The site on this target holds a single acidic residue, an aspartate on a helix, with alanines, a glutamine and a tyrosine around it. Basic side chains lie nearby, and a glycine and an asparagine sit in a loop at one edge. A binder here has to pair with one negative charge, answer several positive ones, and cover the greasy ground between them.

The target is a DUF1801 domain-containing protein from Serratia, and the binder is a nanobody. Every structure and every verdict below comes from a structure prediction model; nothing has been tested in the lab.

Target sequence: MVQQVRRIAAACGNGVTESVKYGGIMFAHSQFFCGVFAYRHHVTVEFGHGYRLADSHNQLEGSGQYRRHIKLHSPAEVKSKHLADYIQQAYALTTG

Starting nanobody: EVQLVESGGGLVQAGGSLRLSCVASGIILSGNLVAWYRQPPGNERDWVATIHRGHTNLADSVKGRFTVSRDNAKNTLYLQMNSLEPEDTATYYCWDSDGDIWGQGTLVTVSS

In silico complex, binder last:
């Protein structure tokens, strides 16, 4: 799952960079737009400005002011939770 | 059963054009983030172009020369390659993000 998320983030456009931070992989285009974190039973994709994303599919989780996340328990959930839509939105917020 | 099948590769002289096709079965491409990647000989696989819901992005190295498109009725992804250069020589792969599914690849060789 982590490699699939990395490919989605990289495929959003030019200038996507990766860095290893906070026990995961952070993706940036001028600024951080999401990160991927592997756990024993799931993978979490975090959106630092998740509050600003349109939650058209009702998949965003999180109780904080700004951060939202999506938990993936299987590769099939990349599709069923519409992960590519959320990552693309987050990338788009970093562009002019 | 999900399959992506690339075709259209071959030998072409520098300055020439090719159109690659990727036909999908077992999935519907029309809403998905789908992409072309290429692997030059002896190198890592590089992102080339993405289409998602009608939005397209191209790697800087191919902007102005390549165009990505999708025919939803035929469930097919295309890569139009113009003004080809020897450095475009690679195996080209179609990729579906939701399934993390790759095609077998189609070889493009650009001779000088």
């Amino acid at each position: 799952m982590v490699q699939q998320v990395r490919r989605i983030a990289a495929a959003c456009g030019n200038g996507v960079t990766e860095s290893v931070k906070y026990g995961g992989i952070m993706f940036a285009h001028s600024q951080f737009f999401c990160g991927v974190f592997a756990y024993r039973h799931h993978v979490t994709v975090e959106f630092g400005h998740g509050y600003r994303l349109a939650d058209s599919h009702n998949q965003l989780e999180g109780s904080g002011q700004y951060r939202r996340h999506i938990k993936l328990h299987s590769p099939a959930e990349v599709k069923s939770k519409h992960l590519a839509d959320y990552i693309q939105q987050a990338y788009a917020l970093t562009t002019g | 059963e999900v399959q992506l099948v690339e075709s259209g590769g071959g030998l072409v002289q520098a300055g020439g054009s090719l159109r690659l096709s990727c036909v999908a079965s077992g999935i519907i491409l029309s809403g998905n983030l789908v992409a072309w990647y290429r692997q030059p000989p002896g190198n890592e696989r590089d992102w080339v172009a993405t289409i998602h819901r009608g939005h397209t992005n191209l790697a800087d190295s191919v902007k102005g020369r390549f165009t990505v498109s999708r025919d939803n009725a035929k469930n097919t992804l295309y890569l139009q390659m113009n003004s080809l250069e020897p450095e475009d020589t690679a195996t080209y792969y179609c990729w579906d993000s939701d399934g993390d599914i790759w095609g077998q690849g189609t070889l493009v060789t650009v001779s000088s």

Numbering is sequential along each chain, not an antibody scheme. The aspartate is target Asp85. In the starting model, the binder's Arg53 forms a salt bridge with it and His52 hydrogen-bonds to it, both from CDR2. Leu33 in CDR1 packs on target Ala84. In CDR3, Ser97 and Asp98 reach target Gln4 through their backbones, while Asp100 pairs with target Arg7. Each round is compared with the baseline, the best design so far.

### Round 1: His55Trp

Residue 55 is in CDR2, and the histidine there makes no steady contact with the target. We predict that His55Trp strengthens binding to the target, so it joins the baseline. Trp55 only grazes target Gln88, and framework Trp102 loses its packing on target Arg7. The likely benefit is a larger aromatic surface beside the helix, though the contacts show little of it.

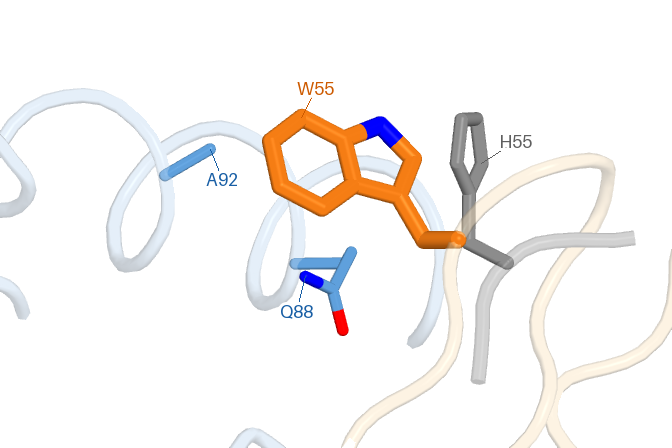
His55Trp near target Gln88 and Ala92, with the old side chain in gray, the new one in orange and the target's residues in blue. Only one of the repeated predictions is pictured each time, with dashes for its possible hydrogen bonds; only those that persist from model to model count as bonds in the text.

### Round 2: Ser97His

Ser97, in CDR3, hydrogen-bonds through its backbone to target Gln4 and packs on Ile8. Our calculations indicate that Ser97His strongly disfavors complex formation with the target, and the baseline stays put. His97 keeps both contacts and adds Ala84, and Asp98 gains a salt bridge with target Lys79 while losing its backbone bond to Gln4. The contacts don't account for so large a drop; histidine's extra bulk where a small serine sat is a possible cause.

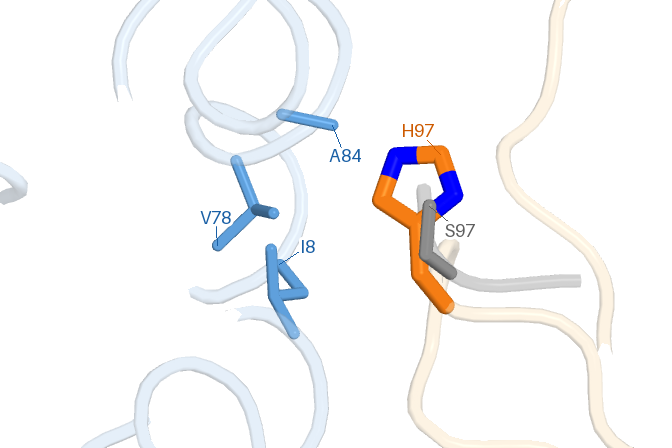
Ser97His beside target Ile8, Val78 and Ala84.

### Round 3: His52Leu

His52, in CDR2, hydrogen-bonds to target Asp85 and packs on both Asp85 and Gln88. With His52Leu in place, the binder is predicted to bind the target more readily, and the mutation is carried forward. Leu52 gives up Asp85 but still packs on Gln88, while Asn57 picks up a hydrogen bond to target Tyr91. Arg53 still covers the aspartate's charge, so a greasy side chain may simply suit this spot better than a second polar one.

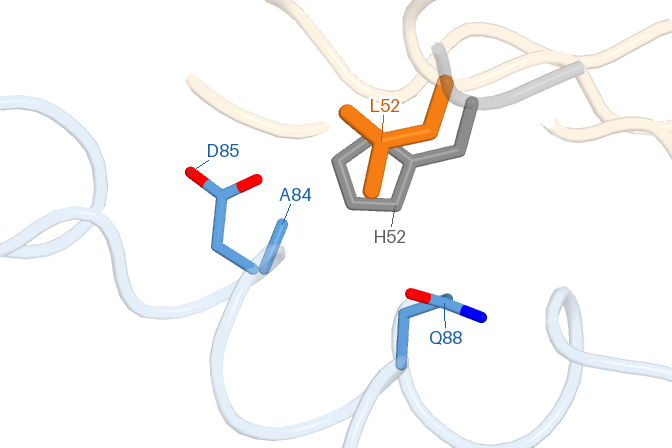
His52Leu near target Ala84, Asp85 and Gln88.

### Round 4: Thr50Asp + Leu52Arg + Asp98Trp

In the baseline, Thr50's side chain hydrogen-bonds to the backbone of target Ala11, Leu52 packs on Gln88, and Asp98 packs on Lys79 while its backbone bonds to Gln4. What this trio does to predicted binding is weaken it severely, so it is dropped. The model finds no trustworthy placement for the variant, so there are no new contacts to read. Leu52Arg and Asp98Trp both add bulk, and Thr50Asp adds charge, but the blame can't be divided.

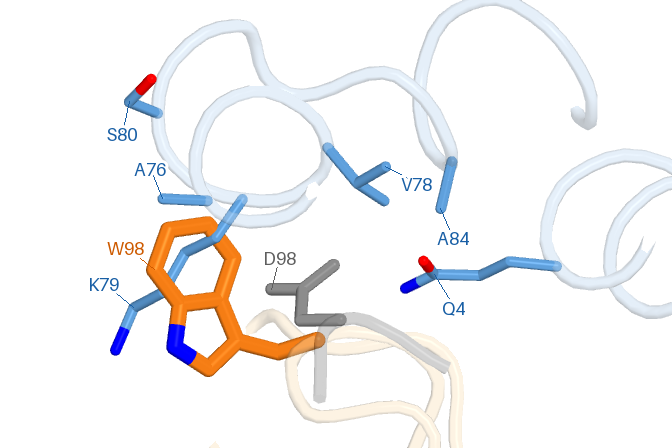
Asp98Trp, laid onto the baseline's pose, near target Gln4, Ala76, Val78, Lys79, Ser80 and Ala84.

### Round 5: Arg53Ser + Trp55Phe + Asp98Val

Arg53 holds its salt bridge with Asp85, Trp55 now packs on target Cys12, Gln88 and Tyr91, and Asp98 makes the contacts just described. By prediction, the three mutations together leave binding to the target unchanged, and the baseline stands. Ser53 hardly meets Asp85 and Phe55 has no steady contact, yet Val98 keeps both of its predecessor's contacts. Leu52 also gains packing on Ala84. Gains and losses may offset each other, but this trio can't show which matter.

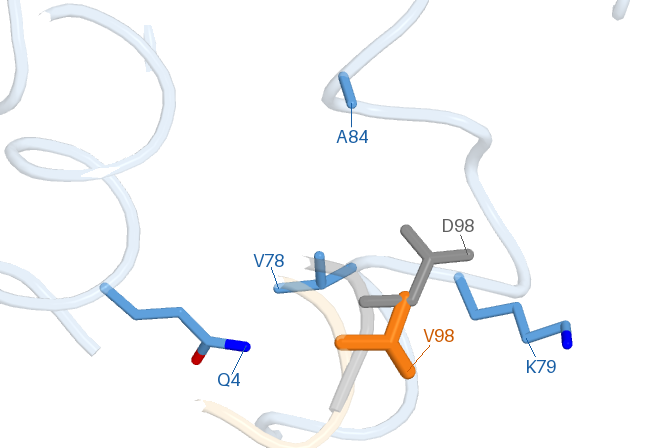
Asp98Val near target Gln4, Val78, Lys79 and Ala84.

### Round 6: Thr50Ser + Ser97Leu + Asp100Glu

Thr50 bonds to Ala11's backbone, Ser97 bonds to Gln4 through its own backbone and packs on Ile8, and Asp100 packs on Gln4 and pairs with Arg7. Our calculations indicate that the combination strongly disfavors complex formation with the target; it is set aside. Again the predicted pose is too uncertain to read. Two of the swaps are chemically mild and Ser97Leu is the largest change, which makes it a suspect but no more.

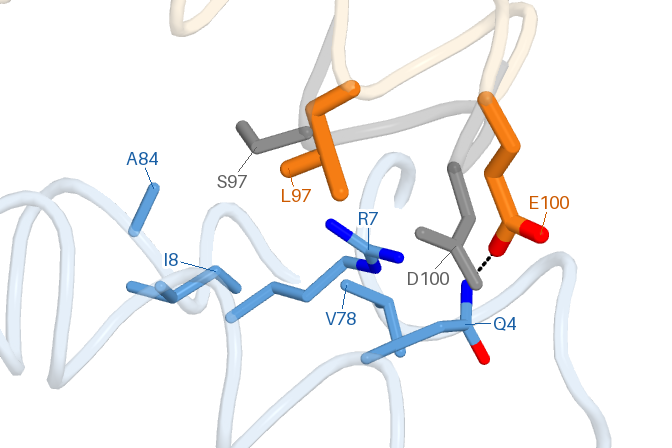
Ser97Leu and Asp100Glu near target Gln4, Arg7, Ile8, Val78 and Ala84.

### Round 7: Arg53Lys

Arg53 appears alone this time, with its salt bridge to Asp85. With Arg53Lys, the binder is predicted to bind the target as before, and the baseline is kept. Lys53 forms the same salt bridge. The positive charge is preserved, which probably explains the even result.

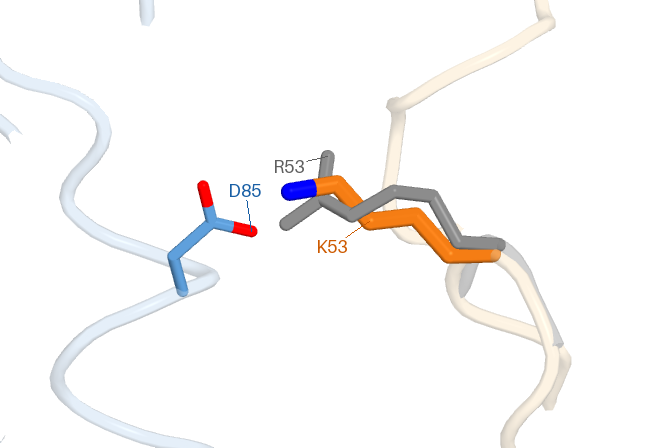
Arg53Lys facing target Asp85.

### Round 8: Leu33Met

Leu33, in CDR1, packs on target Ala84. What Leu33Met does to predicted binding is leave it as is, so the baseline doesn't change. Met33 packs on Ile8 as well as Ala84, and Trp95 gains Ala11. Against that, Asn57 loses Tyr91, and Leu58 and Asp60 each lose a hydrogen bond to target Asn14. The added greasy contact is probably offset by the lost polar ones.

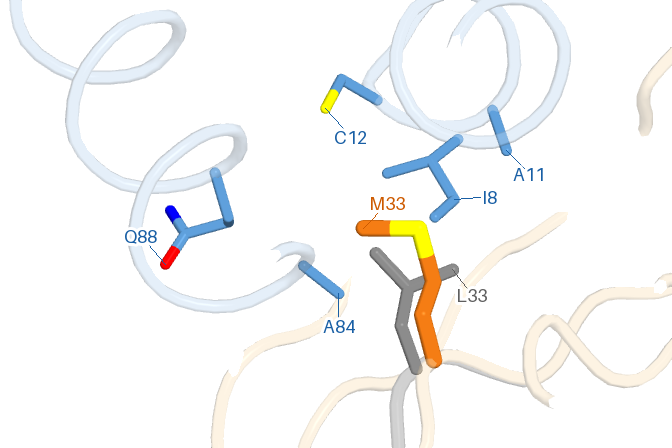
Leu33Met near target Ile8, Ala11, Cys12, Ala84 and Gln88.

### Round 9: Val34Leu

Val34 is also in CDR1 but has no steady contact with the target. Val34Leu, we predict, leaves binding to the target unchanged, and it is not adopted. Leu34 doesn't touch the target either, although Asn32 and Asp98 both gain polar contacts with Lys79. One greasy residue replacing another away from the contact surface would be expected to matter little.

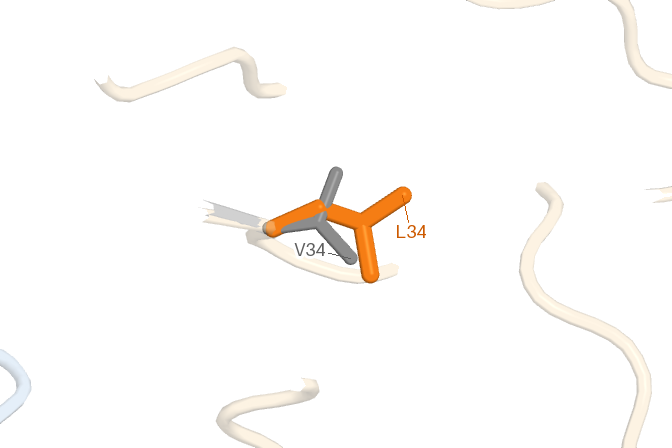
Val34Leu, with no target residue close enough to be drawn.

### Round 10: Leu33Ile

The mutation returns to Leu33 and its packing on Ala84. Our calculations indicate that Leu33Ile strongly disfavors complex formation with the target, and the baseline holds. Ile33 still packs on Ala84, and Thr50 even gains packing on Ala11, so the contacts don't explain the loss. Isoleucine branches closer to the backbone than leucine or methionine does, and that difference in shape may be what this position resists.

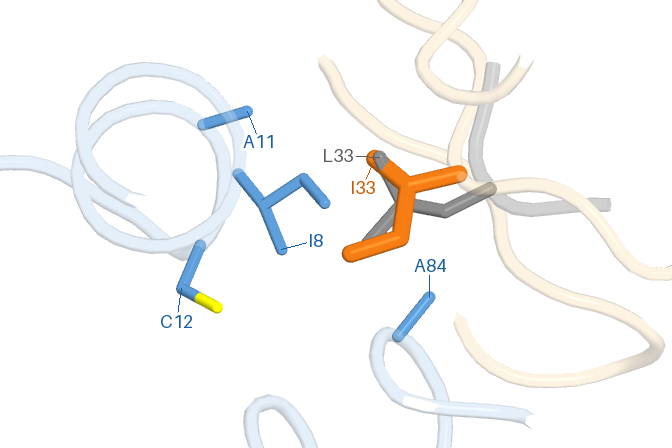
Leu33Ile near target Ile8, Ala11, Cys12 and Ala84.

### Round 11: Trp55Phe + Leu58Tyr + Asp98Val

Trp55 packs on Cys12, Gln88 and Tyr91; Leu58, at the end of CDR2, bonds to Asn14 through its backbone; Asp98 touches Gln4 and Lys79. Carrying all three mutations, the binder is predicted to bind the target as before, and the baseline remains. Phe55 keeps only Gln88, while Tyr58 and Val98 retain their predecessors' contacts. Those retained contacts may be why the trio holds level.

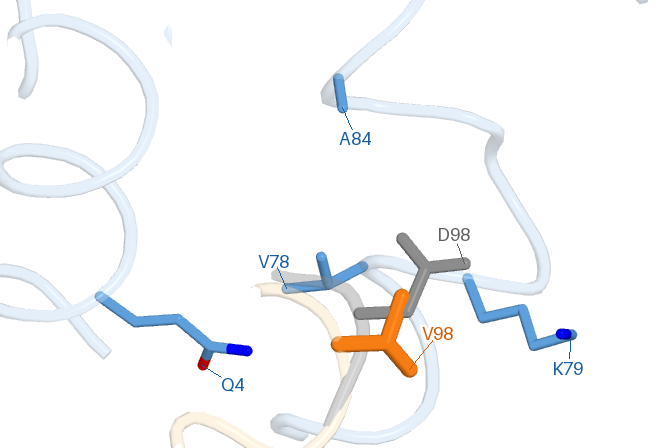
Asp98Val near target Gln4, Val78, Lys79 and Ala84.

### Round 12: Asn57Arg + Leu58Met + Asp100Gly

Asn57's side chain bonds to the backbone of Cys12 and to Tyr91, Leu58's backbone bonds to Asn14, and Asp100 packs on Gln4 and pairs with Arg7. What the trio does to predicted binding is weaken it severely, and it goes no further. No reliable pose emerges. Asp100Gly removes the charge that faces Arg7, a plausible contributor, but Asn57Arg is a drastic change too.

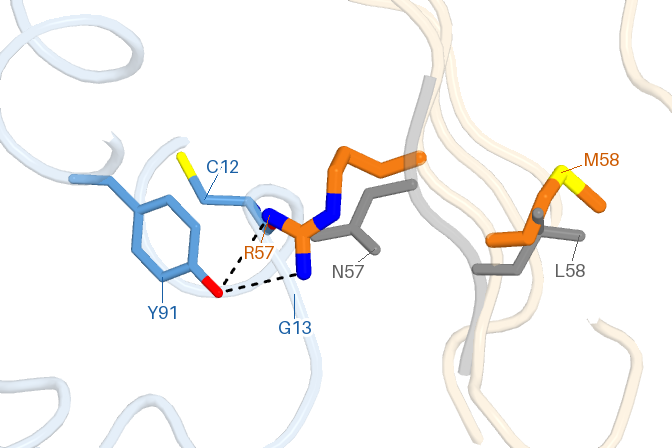
Asn57Arg and Leu58Met near target Cys12, Gly13 and Tyr91.

### Round 13: Leu58Tyr

Leu58 is now changed alone; its one listed contact is the backbone bond to Asn14. Leu58Tyr is predicted to leave binding to the target unchanged, and the baseline stays. Tyr58 makes the same backbone bond. Since the side chain has no listed contact before or after, its identity probably counts for little.

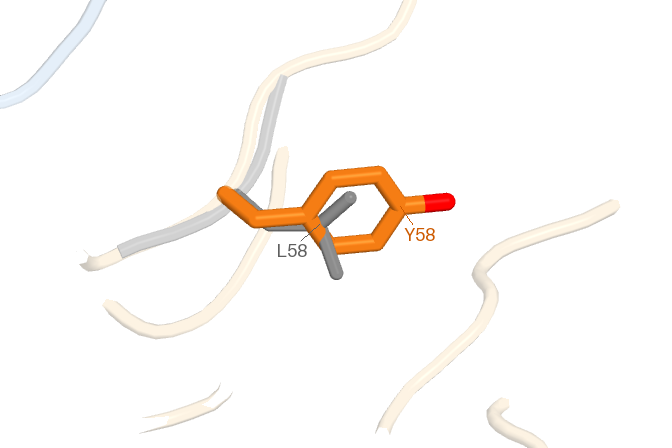
Leu58Tyr, with no target residue close enough to be drawn.

### Round 14: Asp100Ile

Asp100, in CDR3, packs on Gln4 and forms the salt bridge with Arg7. Our calculations indicate that Asp100Ile strongly disfavors complex formation with the target, so it is rejected. Ile100 has no steady contact, and backbone bonds from Leu58 and Asp60 to Asn14 and from Ser97 to Gln4 vanish as well. An uncharged side chain can't pair with Arg7, which is the likely root of the loss.

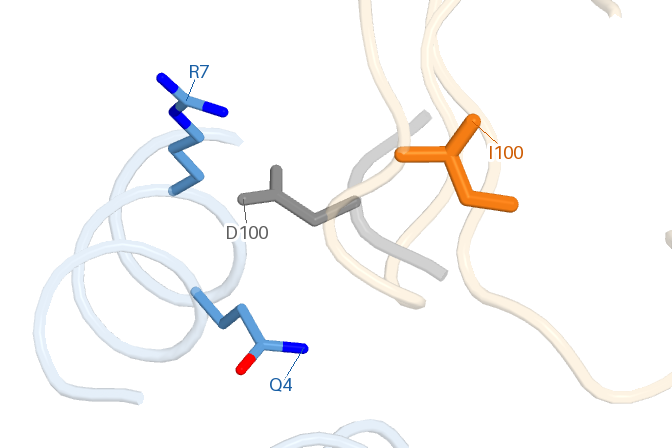
Asp100Ile near target Gln4 and Arg7.

### Round 15: Arg53Asn + Trp55Gln + Ala59Asn

Arg53 pairs with Asp85, Trp55 packs on Cys12, Gln88 and Tyr91, and Ala59 only brushes Asn14. With all three changed, the binder is predicted to bind the target less readily, and the baseline survives. Asn53 hardly reaches Asp85, Gln55 has no steady contact, and Asn59 is no closer than the alanine was. Losing a charge and an aromatic ring together probably hurts, though their shares can't be separated.

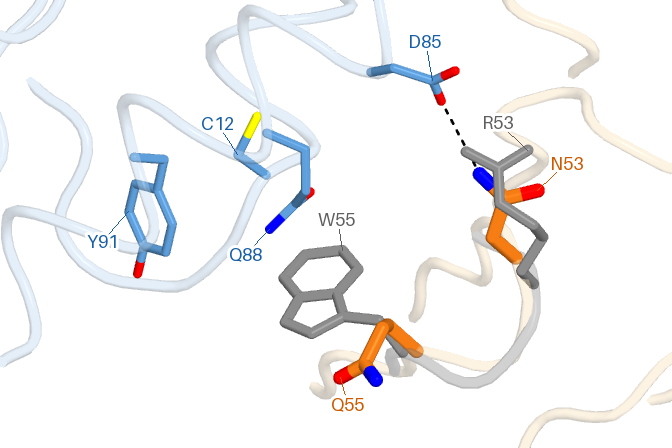
Trp55Gln and Arg53Asn near target Cys12, Asp85, Gln88 and Tyr91.

### Round 16: Leu33Met + Arg53Lys + Asp98Val

Leu33 packs on Ala84, Arg53 pairs with Asp85, and Asp98 packs on Lys79 with its backbone bonded to Gln4. What the three do to predicted binding is strengthen it, and they become the new baseline. Met33 reaches Ile8 and Ala84, Lys53 keeps the salt bridge, and Val98 keeps both contacts. Leu52 and Trp95 also gain packing on alanines, while Tyr91 loses its contacts with Trp55 and Asn57. Extra greasy contact is the likely gain, but it belongs to the trio, not to any one member.

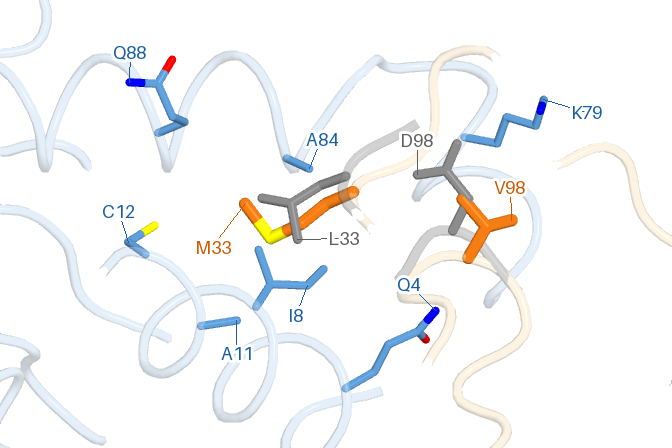
Asp98Val and Leu33Met near target Gln4, Ile8, Ala11, Cys12, Lys79, Ala84 and Gln88.

### The design to build on

The round 16 design is the overall best. It is predicted to bind far better than the start, with moderate confidence in its interface, and it carries Leu33Met, His52Leu, Arg53Lys, His55Trp and Asp98Val.

Final nanobody: EVQLVESGGGLVQAGGSLRLSCVASGIILSGNMVAWYRQPPGNERDWVATILKGWTNLADSVKGRFTVSRDNAKNTLYLQMNSLEPEDTATYYCWDSVGDIWGQGTLVTVSS

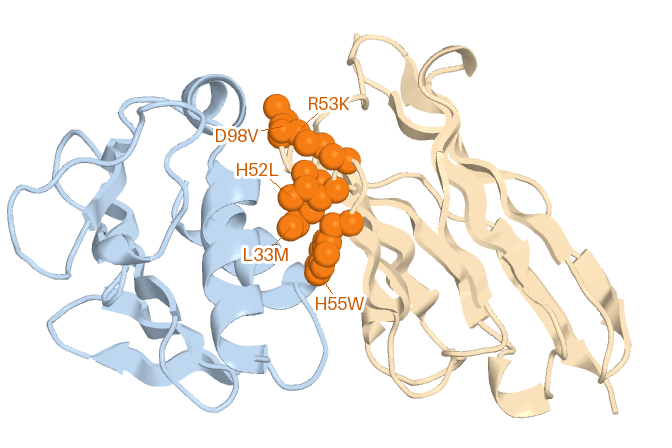
The whole final complex, with the target in pale blue, the binder in pale orange and the side chains that differ from the start as orange spheres.

### What this target wants from a binder

The predictions favor an acid at binder position 100, facing target Arg7. Isoleucine there is costly on its own; glycine and glutamate appear only in failing trios, so even glutamate is unproven. Position 53 suits a positive charge facing Asp85, and arginine and lysine serve equally. Serine is tolerated in one mixed set, so the charge helps without being clearly essential.

Between those charges, the surface favors greasy contact. Position 33 accepts leucine or methionine but not isoleucine. Leucine beats histidine at 52, and tryptophan beats histidine at 55. Phenylalanine at 55 appears only in trios that hold level, and glutamine only in one that loses. Valine at 98 is compatible with good binding; tryptophan there is seen only in a failing trio.

Keep serine at 97, since histidine is strongly disfavored and leucine fares badly in company. Keep Thr50 and Asn57, whose side chains bond to the target's backbone; their replacements come only in failing trios, so that advice is cautious. Positions 34 and 58 tolerate the single swaps tried and offer little leverage.